Antibody substitutions against a Gnk2-homologous domain

The target is a Gnk2-homologous domain-containing protein from the Asteraceae, and the sequence used here may be a single domain of it. The binding site combines helical surfaces with a short stretch of strand and neighbouring loops. The binder is an antibody Fv.

Target sequence: MTRWCYYRWQMVVVAFMFMVFLTTPVTSQPQTNILITACSQANHTNLQNFYANLNSTFQDVRTQLSNNNTYFATAEQTRNSEAVYVMGQCRNYMSTMDCVACFDFADRVIRVCAGANGGRVVLDGCFLSFLSC

Starting antibody: VH: EVQLVESGAEVKKPGSSVKVSCKASGGTFSDYEFSWVRQAPGQGLEWMGGIDLETDTTNYAQKFQGRVTITADRSTSTVYMELSGLRSEDTAVYYCARSSGPYSLLAYALWGRGTLVTVSS VL: QSVLTQPPSASGTPGQRVTISCSGSSSKGLSNFVYWYQQLPGTAPKLLIYRDNKRPSGVPDRFSGSKSGTSASLAISGLRSEDEADYYCATVDLNGLALVFGGGTKLTVL

Predicted complex (target, then binder):
């Protein structure tokens, strides 16, 4: 695990958030229209531990977004040198129910990345990103 | 060794329904997406739909929406596909397929042998 | 819905390199991931390439995938008689998280 990987992830996430949320139209609904789906070119080498860490971090983000007045959540799992960093964000005008529904759809879409060590999905209502180092 | 074992061949009359089973042996069942792909004689592959057992969600190809239902029984590690309103053009081999891993949506690395369904009057 | 177009047939001789193309017919082209399946006569399909250019474990490196803009290609180098099969490309249709197959290409090894 390297701190450079973590800082790179943070810089990409912050820049991407500003680009997307500043440049896309604000809509009230529906909020699951797919704008961007991207997967890293590199695959993770230890898929069992990687998938376990993804599952736990995605569950953590989902739980945070299930709280009222929470529109941004991050989670990490560094177990076994299989570090995974996850970020989820909803538009701040969404109900908790709509935010979680958007996250659940983004979670399904991002699974097309199939073992890639990074991915991101941008929907018109929410954003989901992960990176593993 | 993980295998997908499908039910046997069936002959059906137009207007009836067919339900094909696909039993997964070995390995974890609930972490995977399963799908059904059919192939009419001499024709290409046609994706019908799938079920993601981790999220309990189903997706169907638009062509089959309203006629196909995909379900699962976790206690028997079995996925089912039911197709209603059968027509002669539904005569095909029906394959079940499973994703290669828990986060490998739509990438089908494991396949059953196929079940021939013949629709004739 | 996306429609994928493949040539209905291709051929080559042993040792040759053969490519099989796959193109989208909509204005979107092939903006989403492409998958390749091999189907030997009388058998179930086999996943050959996923996410444009990745090989599952057990697929020889003489099979390769690529994608450029609106089209994708499967290349088979060092062609062998056992490569005679039908080859299908597939892509994700984002409107329903559905897989769409191309019409298939019958590869004949002369």
């Amino acid at each position: 695990m390297t701190r450079w990987c973590y800082y790179r992830w943070q810089m990409v996430v912050v820049a991407f958030m500003f680009m997307v949320f500043l440049t896309t139209p604000v809509t009230s609904q529906p909020q699951t229209n797919i704008l961007i789906t991207a997967c890293s070119q590199a695959n993770h080498t230890n898929l069992q531990n990687f998938y376990a860490n993804l599952n736990s971090t995605f569950q953590d983000v989902r739980t945070q977004l299930s709280n009222n007045n929470t529109y941004f959540a991050t989670a990490e799992q560094t177990r076994n040198s299989e570090a995974v960093y996850v970020m989820g964000q909803c538009r701040n005008y969404m109900s908790t129910m709509d935010c979680v529904a958007c996250f659940d759809f983004a979670d399904r879409v991002i699974r097309v990345c199939a073992g890639a060590n990074g991915g991101r999905v941008v929907l018109d209502g929410c954003f989901l990103s992960f990176l593993s180092c | 060794e993980v295998q997908l074992v499908e039910s046997g061949a069936e002959v059906k009359k137009p207007g009836s329904s067919v339900k094909v089973s696909c039993k997964a042996s070995g390995g974890t069942f609930s972490d995977y997406e399963f799908s059904w792909v059919r192939q009419a004689p001499g024709q290409g592959l046609e994706w019908m739909g799938g079920i993601d057992l981790e999220t309990d969600t189903t997706n169907y190809a638009q062509k089959f929406q309203g006629r196909v239902t995909i379900t699962a029984d976790r206690s028997t590690s079995t996925v089912y596909m039911e197709l209603s309103g059968l027509r002669s053009e539904d005569t095909a081999v029906y394959y079940c397929a499973r994703s290669s891993g828990p986060y490998s949506l739509l990438a089908y690395a494991l396949w059953g042998r196929g079940t021939l369904v013949t629709v004739s009057s | 819905q996306s429609v994928l177009t493949q040539p209905p047939s291709a051929s080559g001789t042993p040792g040759q390199r053969v490519t099989i193309s796959c193109s989208g017919s909509s204005s979107k082209g092939l903006s989403n991931f492409v998958y390749w399946y091999q189907q030997l006569p009388g058998t179930a399909p086999k996943l050959l390439i996923y996410r444009d250019n990745k090989r599952p474990s057990g697929v020889p490196d003489r099979f390769s995938g690529s994608k450029s803009g609106t089209s994708a290609s499967l290349a088979i180098s060092g062609l062998r008689s056992e490569d005679e099969a039908d080859y299908y490309c597939a892509t994700v249709d984002l409107n329903g998280l559905a897989l769409v197959f191309g019409g298939g290409t019958k590869l004949t090894v002369l």

Antibody residues are marked HC for the heavy chain or LC for the light chain, and unmarked residues are the target's. Numbering is sequential along each chain and follows no antibody scheme. All structures and binding changes here are computed, and none is measured in the lab.

In the starting model, CDR-H3 lies against Y51, R111 and A114, while the light chain hydrogen-bonds to the loops around N43 and C113. Each trial is built from and compared with the reference, meaning the best design so far.

What happens with HC Y103->L / LC V92->F? Predicted binding is far weaker. In the reference, HC Y103 of CDR-H3 nestles among Y51, L54, N55, F58 and R111 and hydrogen-bonds to the backbone of N55 and A114, while LC V92 of CDR-L3 only grazes V112. The variant cannot be placed reliably on the target, so its contacts are unknown, and neither substitution can be blamed alone.

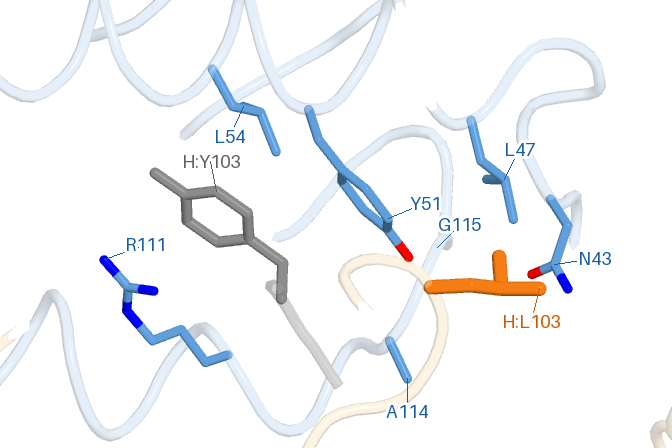
HC Y103->L overlaid on the reference pose near Y51, L54 and R111, with the old side chain gray, the new one orange and target residues blue. Here and below, any dashes link polar atoms that lie close in one sampled model; the text counts only contacts that most of the models share.

How does HC Y103->V / LC R51->I fare? It brings a large predicted loss. LC R51 of CDR-L2 hydrogen-bonds to N43 and to the backbone of S40, C113 and A114, which an isoleucine side chain cannot do, and valine lacks the reach of tyrosine. Either change could be responsible, and the model offers no dependable binding arrangement to inspect.

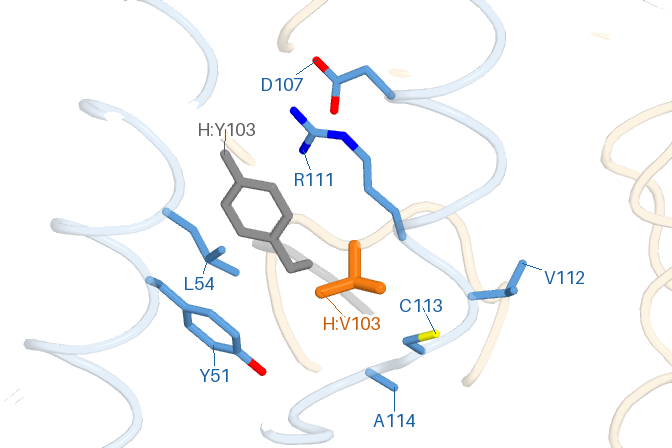
HC Y103->V overlaid on the reference pose near Y51, L54 and R111.

What does HC T55->S / HC G101->Y do? This variant is expected to be a far stronger binder and becomes the reference. HC G101 of CDR-H3 hardly reaches Y51, whereas the tyrosine rests against L47, Y51, A114 and G115. HC position 55, in CDR-H2, stays marginal near R108. Elsewhere, LC K54 gains a hydrogen bond to Q41, HC Y103 leaves L54 and F58, and HC L105 leaves V112. A ring covering a largely nonpolar patch is the likelier cause, though the substitutions are not tested separately.

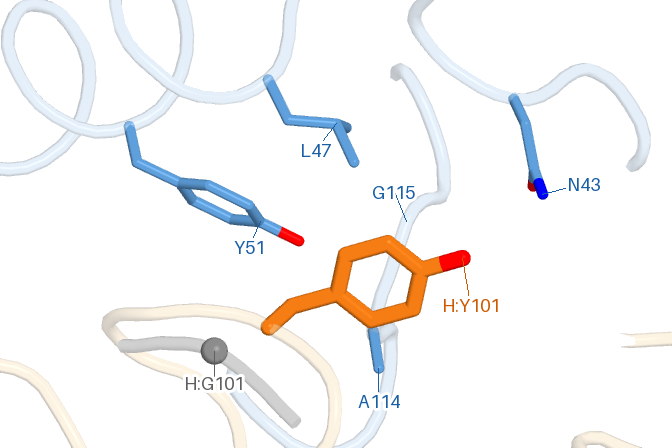
HC G101->Y with N43, L47, Y51, A114 and G115.

What follows from HC Y103->T alone? Predicted binding falls sharply. In the current reference the tyrosine lies against Y51, N55 and R111, and with threonine the antibody has no trustworthy placement. A small, branched side chain probably cannot span this helical surface.

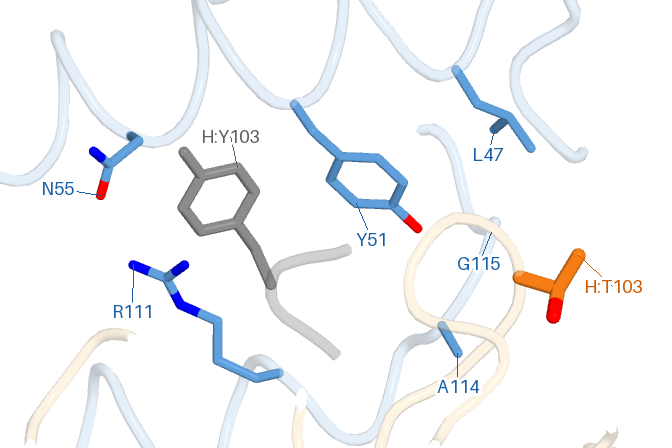
HC Y103->T overlaid on the reference pose near Y51, N55 and R111.

What is the effect of LC F33->N? Predicted binding is stronger, and the substitution is carried forward. The CDR-L1 phenylalanine leans on C39 and V112, while asparagine instead hydrogen-bonds to the V112 backbone. HC Y101 also reaches H44, HC P102 meets L47 and LC R51 bonds to the Q41 backbone, although LC L94 loses V112. The exposed backbone here seems to suit a small polar partner better than a ring.

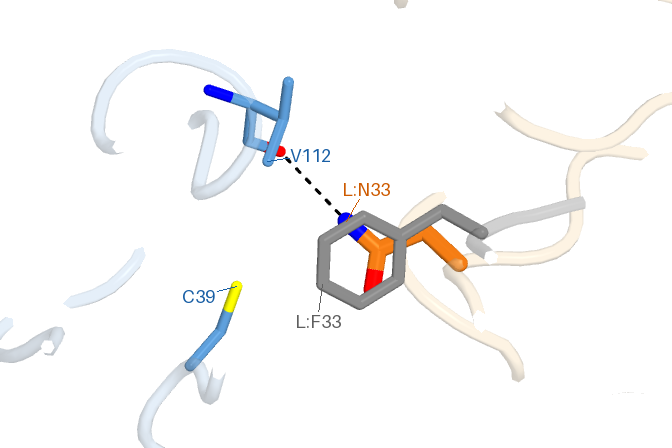
LC F33->N with C39 and V112.

How does the design respond to HC T57->E / HC Y101->K? The result is a large predicted loss. HC E57 of CDR-H2 keeps the threonine's contact with R108 and adds a salt bridge. HC K101, however, finds no lasting partner where the tyrosine covers H44, L47, Y51, A114 and G115, and HC P102, HC Y103 and HC S104 all lose Y51. Removing the ring plausibly unseats CDR-H3, though this pair does not isolate it.

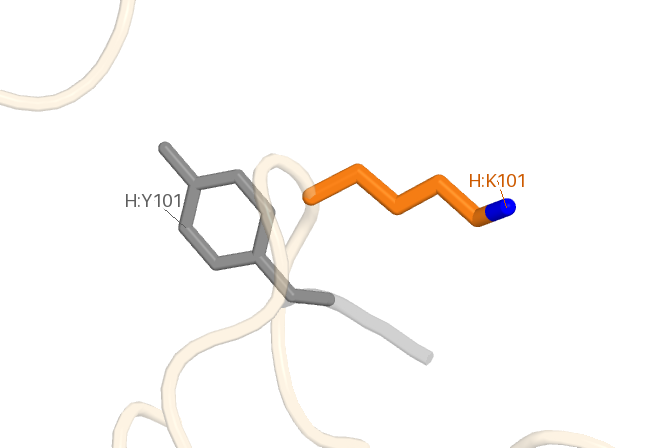
HC Y101->K, with the earlier antibody overlaid on the new pose and no target residue close enough to draw.

What about HC E54->S / LC N53->D? There is a predicted gain, and both substitutions join the reference. HC E54 of CDR-H2, salt-bridged to R111 at the start, by now only skims N55 and R111, and the serine has no persistent contact. LC position 53, in CDR-L2, brushes Q41 before and after. LC L94 picks up T37, but the contacts do not clearly explain the gain.

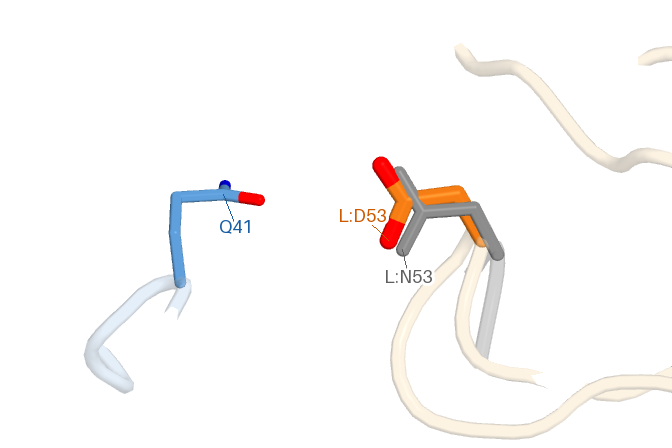
LC N53->D with Q41.

Does LC R51->Y change the prediction? The variant is expected to be a much weaker binder. The arginine hydrogen-bonds to N43 and the backbone of S40, Q41 and A114, bridging the target's loops. Tyrosine bonds instead to the backbone of V112 and G115 and sits against G115 and A116. HC Y101 also loses H44 and A114, and HC P102 loses L47. Arginine's long, flexible chain and forked hydrogen-bond donor group appear hard to replace here.

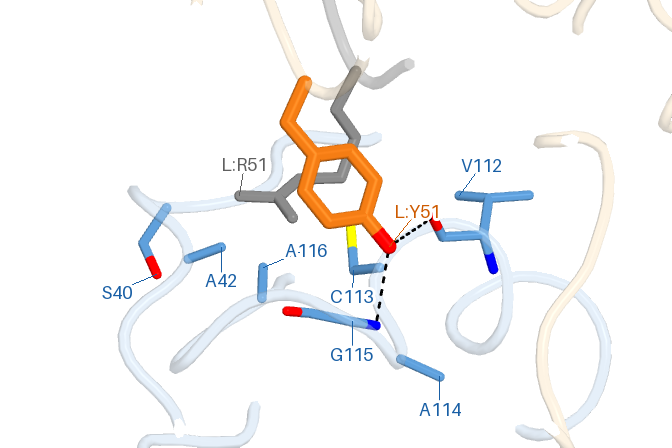
LC R51->Y with S40, A42 and V112 through A116.

What comes of HC A107->L / LC G96->L? Predicted binding is about the same, so the reference stands. In CDR-H3, leucine turns a glancing touch on A114 into a fuller contact, while LC R51 loses its packing against C113. LC position 96, in CDR-L3, does not engage the target in either form.

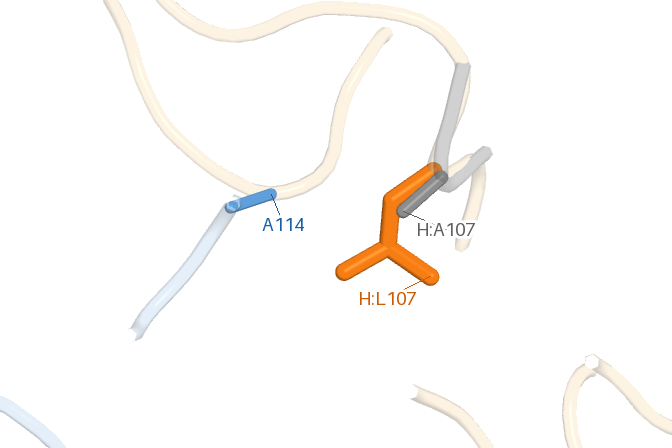
HC A107->L with A114.

And HC D56->G / HC A109->G? The prediction is essentially unchanged, and neither substitution is kept. These CDR-H2 and CDR-H3 positions make no sustained target contact before or after, which may explain their tolerance. LC L94 loses T37 without evident cost.

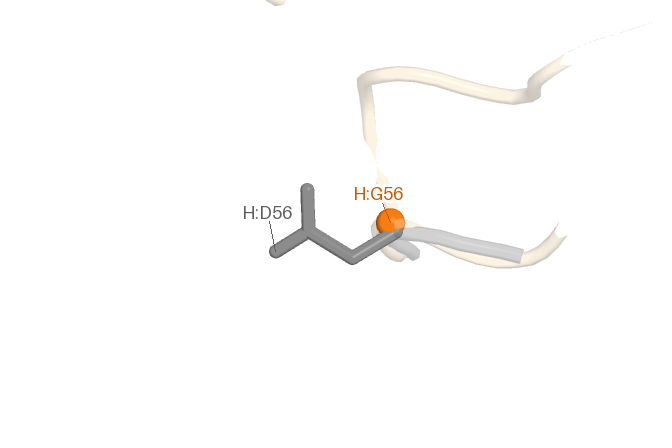
HC D56->G, with no target residue close enough to draw.

How does HC Y103->F compare with the reference? Predicted binding is weaker. Phenylalanine keeps the tyrosine's contacts with Y51 and N55 and adds R111, while LC L94 slips off T37. The tyrosine shows no hydrogen bond to the target in this reference, so the contacts leave the value of its hydroxyl unexplained. The loss is milder than with threonine, suggesting that the ring supplies much of what this position needs.

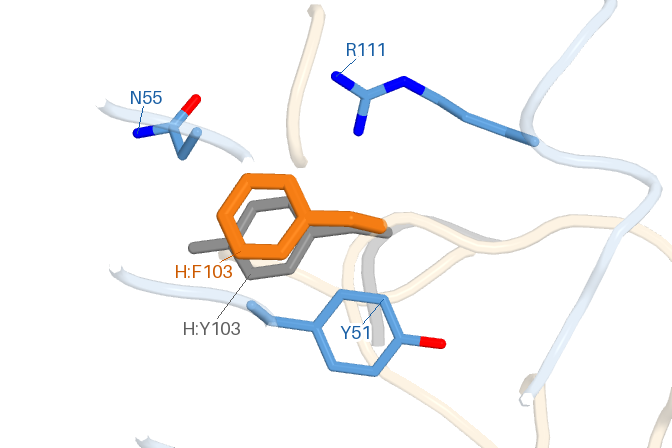
HC Y103->F with Y51, N55 and R111.

What does HC A107->L do on its own? It leaves predicted binding level, and the alanine stays. As before, leucine settles against A114 while LC R51 loses its contact with C113. The two effects may offset each other.

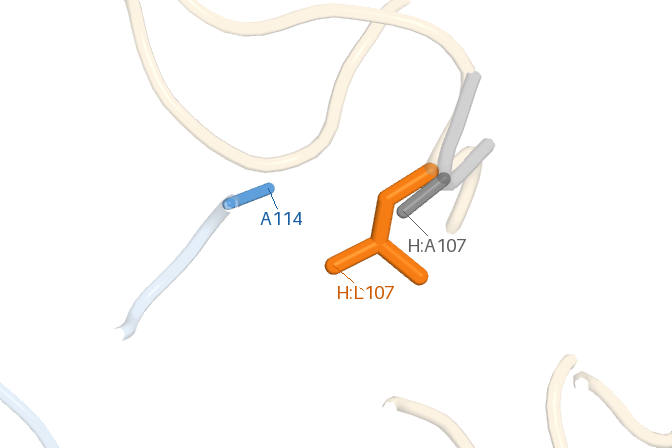
HC A107->L with A114.

Where does HC S30->N / LC N32->T lead? There is no clear predicted gain or loss, and the reference is retained. HC position 30, in CDR-H1, remains out of the interface, and LC position 32, in CDR-L1, only grazes T37 with either residue. LC R51 gains C39 as LC L94 loses T37.

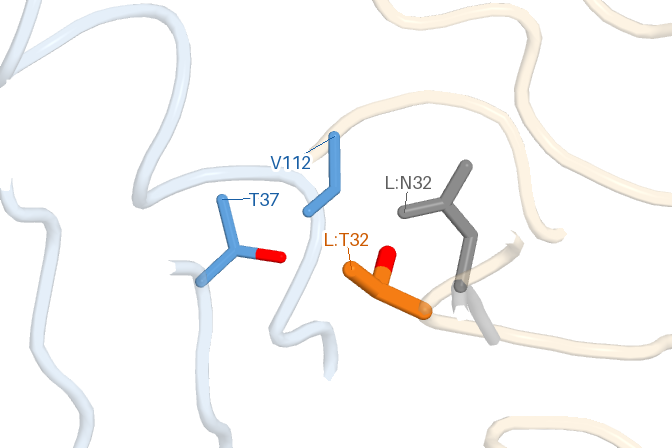
LC N32->T with T37 and V112.

What is the result of HC Y103->Q / HC L105->E? Predicted binding is far weaker. In the reference, HC Y103 lies along Y51 and N55, while HC L105 presses against R111 and V112 and shares a backbone hydrogen bond with R111. The variant has no reliably modelled position. Polar replacements probably suit this packing poorly, even with a positive arginine beside the glutamate, but their separate effects are unknown.

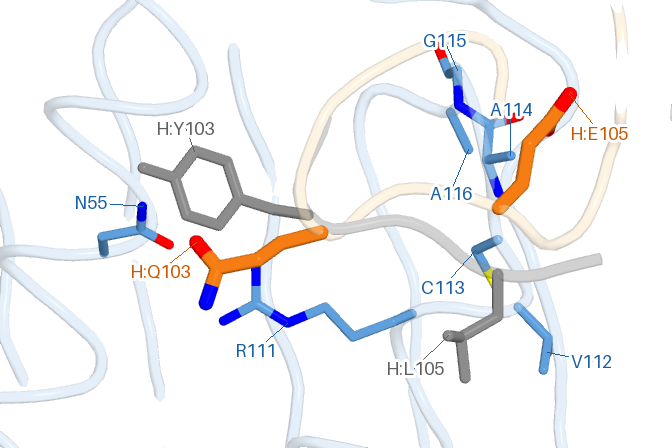
HC Y103->Q / HC L105->E overlaid on the reference pose near N55, R111 and V112.

How does LC G29->I / LC N32->T turn out? It is expected to bind about as well as the reference and is not adopted. Both positions are on the CDR-L1 fringe of the interface: LC position 29 holds no regular contact as glycine or isoleucine, and LC position 32 again just skims T37.

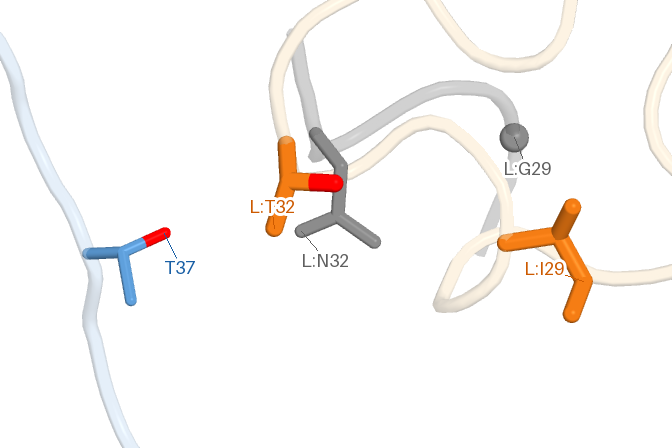
LC G29->I / LC N32->T with T37.

The best design overall carries HC E54->S / HC T55->S / HC G101->Y / LC F33->N / LC N53->D. Its predicted binding is far stronger than that of the starting antibody, and its interface is modelled with confidence.

Final antibody: VH: EVQLVESGAEVKKPGSSVKVSCKASGGTFSDYEFSWVRQAPGQGLEWMGGIDLSSDTTNYAQKFQGRVTITADRSTSTVYMELSGLRSEDTAVYYCARSSYPYSLLAYALWGRGTLVTVSS VL: QSVLTQPPSASGTPGQRVTISCSGSSSKGLSNNVYWYQQLPGTAPKLLIYRDDKRPSGVPDRFSGSKSGTSASLAISGLRSEDEADYYCATVDLNGLALVFGGGTKLTVL

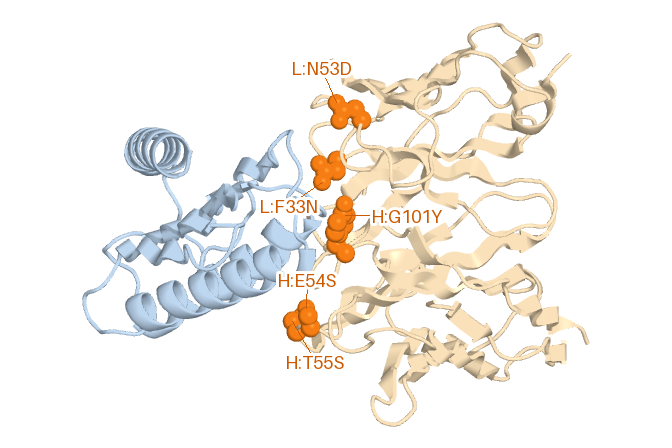
The whole final complex, with the target pale blue, the antibody pale orange and side chains that differ from the start as orange spheres.

Against this target, the predictions favor an aromatic CDR-H3 around Y51, with tyrosine at HC 101 covering H44, A114 and G115 and tyrosine at HC 103 lying along N55. HC P102 and HC L105 add nonpolar packing, and HC S104 hydrogen-bonds to Y51. From the light chain they favor hydrogen bonds to the target's backbone, through arginine at LC 51 and asparagine at LC 33. LC Y50 and LC K54 add bonds to N43 and Q41, although neither is varied here.

The predictions argue against small or nonaromatic residues at HC 103, and probably at HC 101, and even phenylalanine falls short at HC 103. They also disfavor the rings tried at LC 33 and LC 51. Salt bridges appear secondary, since the best design does without the original one to R111, and a new one to R108 does not rescue a variant lacking HC Y101. Most substitutions at the fringe leave predicted binding unchanged, though HC E54->S / LC N53->D is favored as a pair.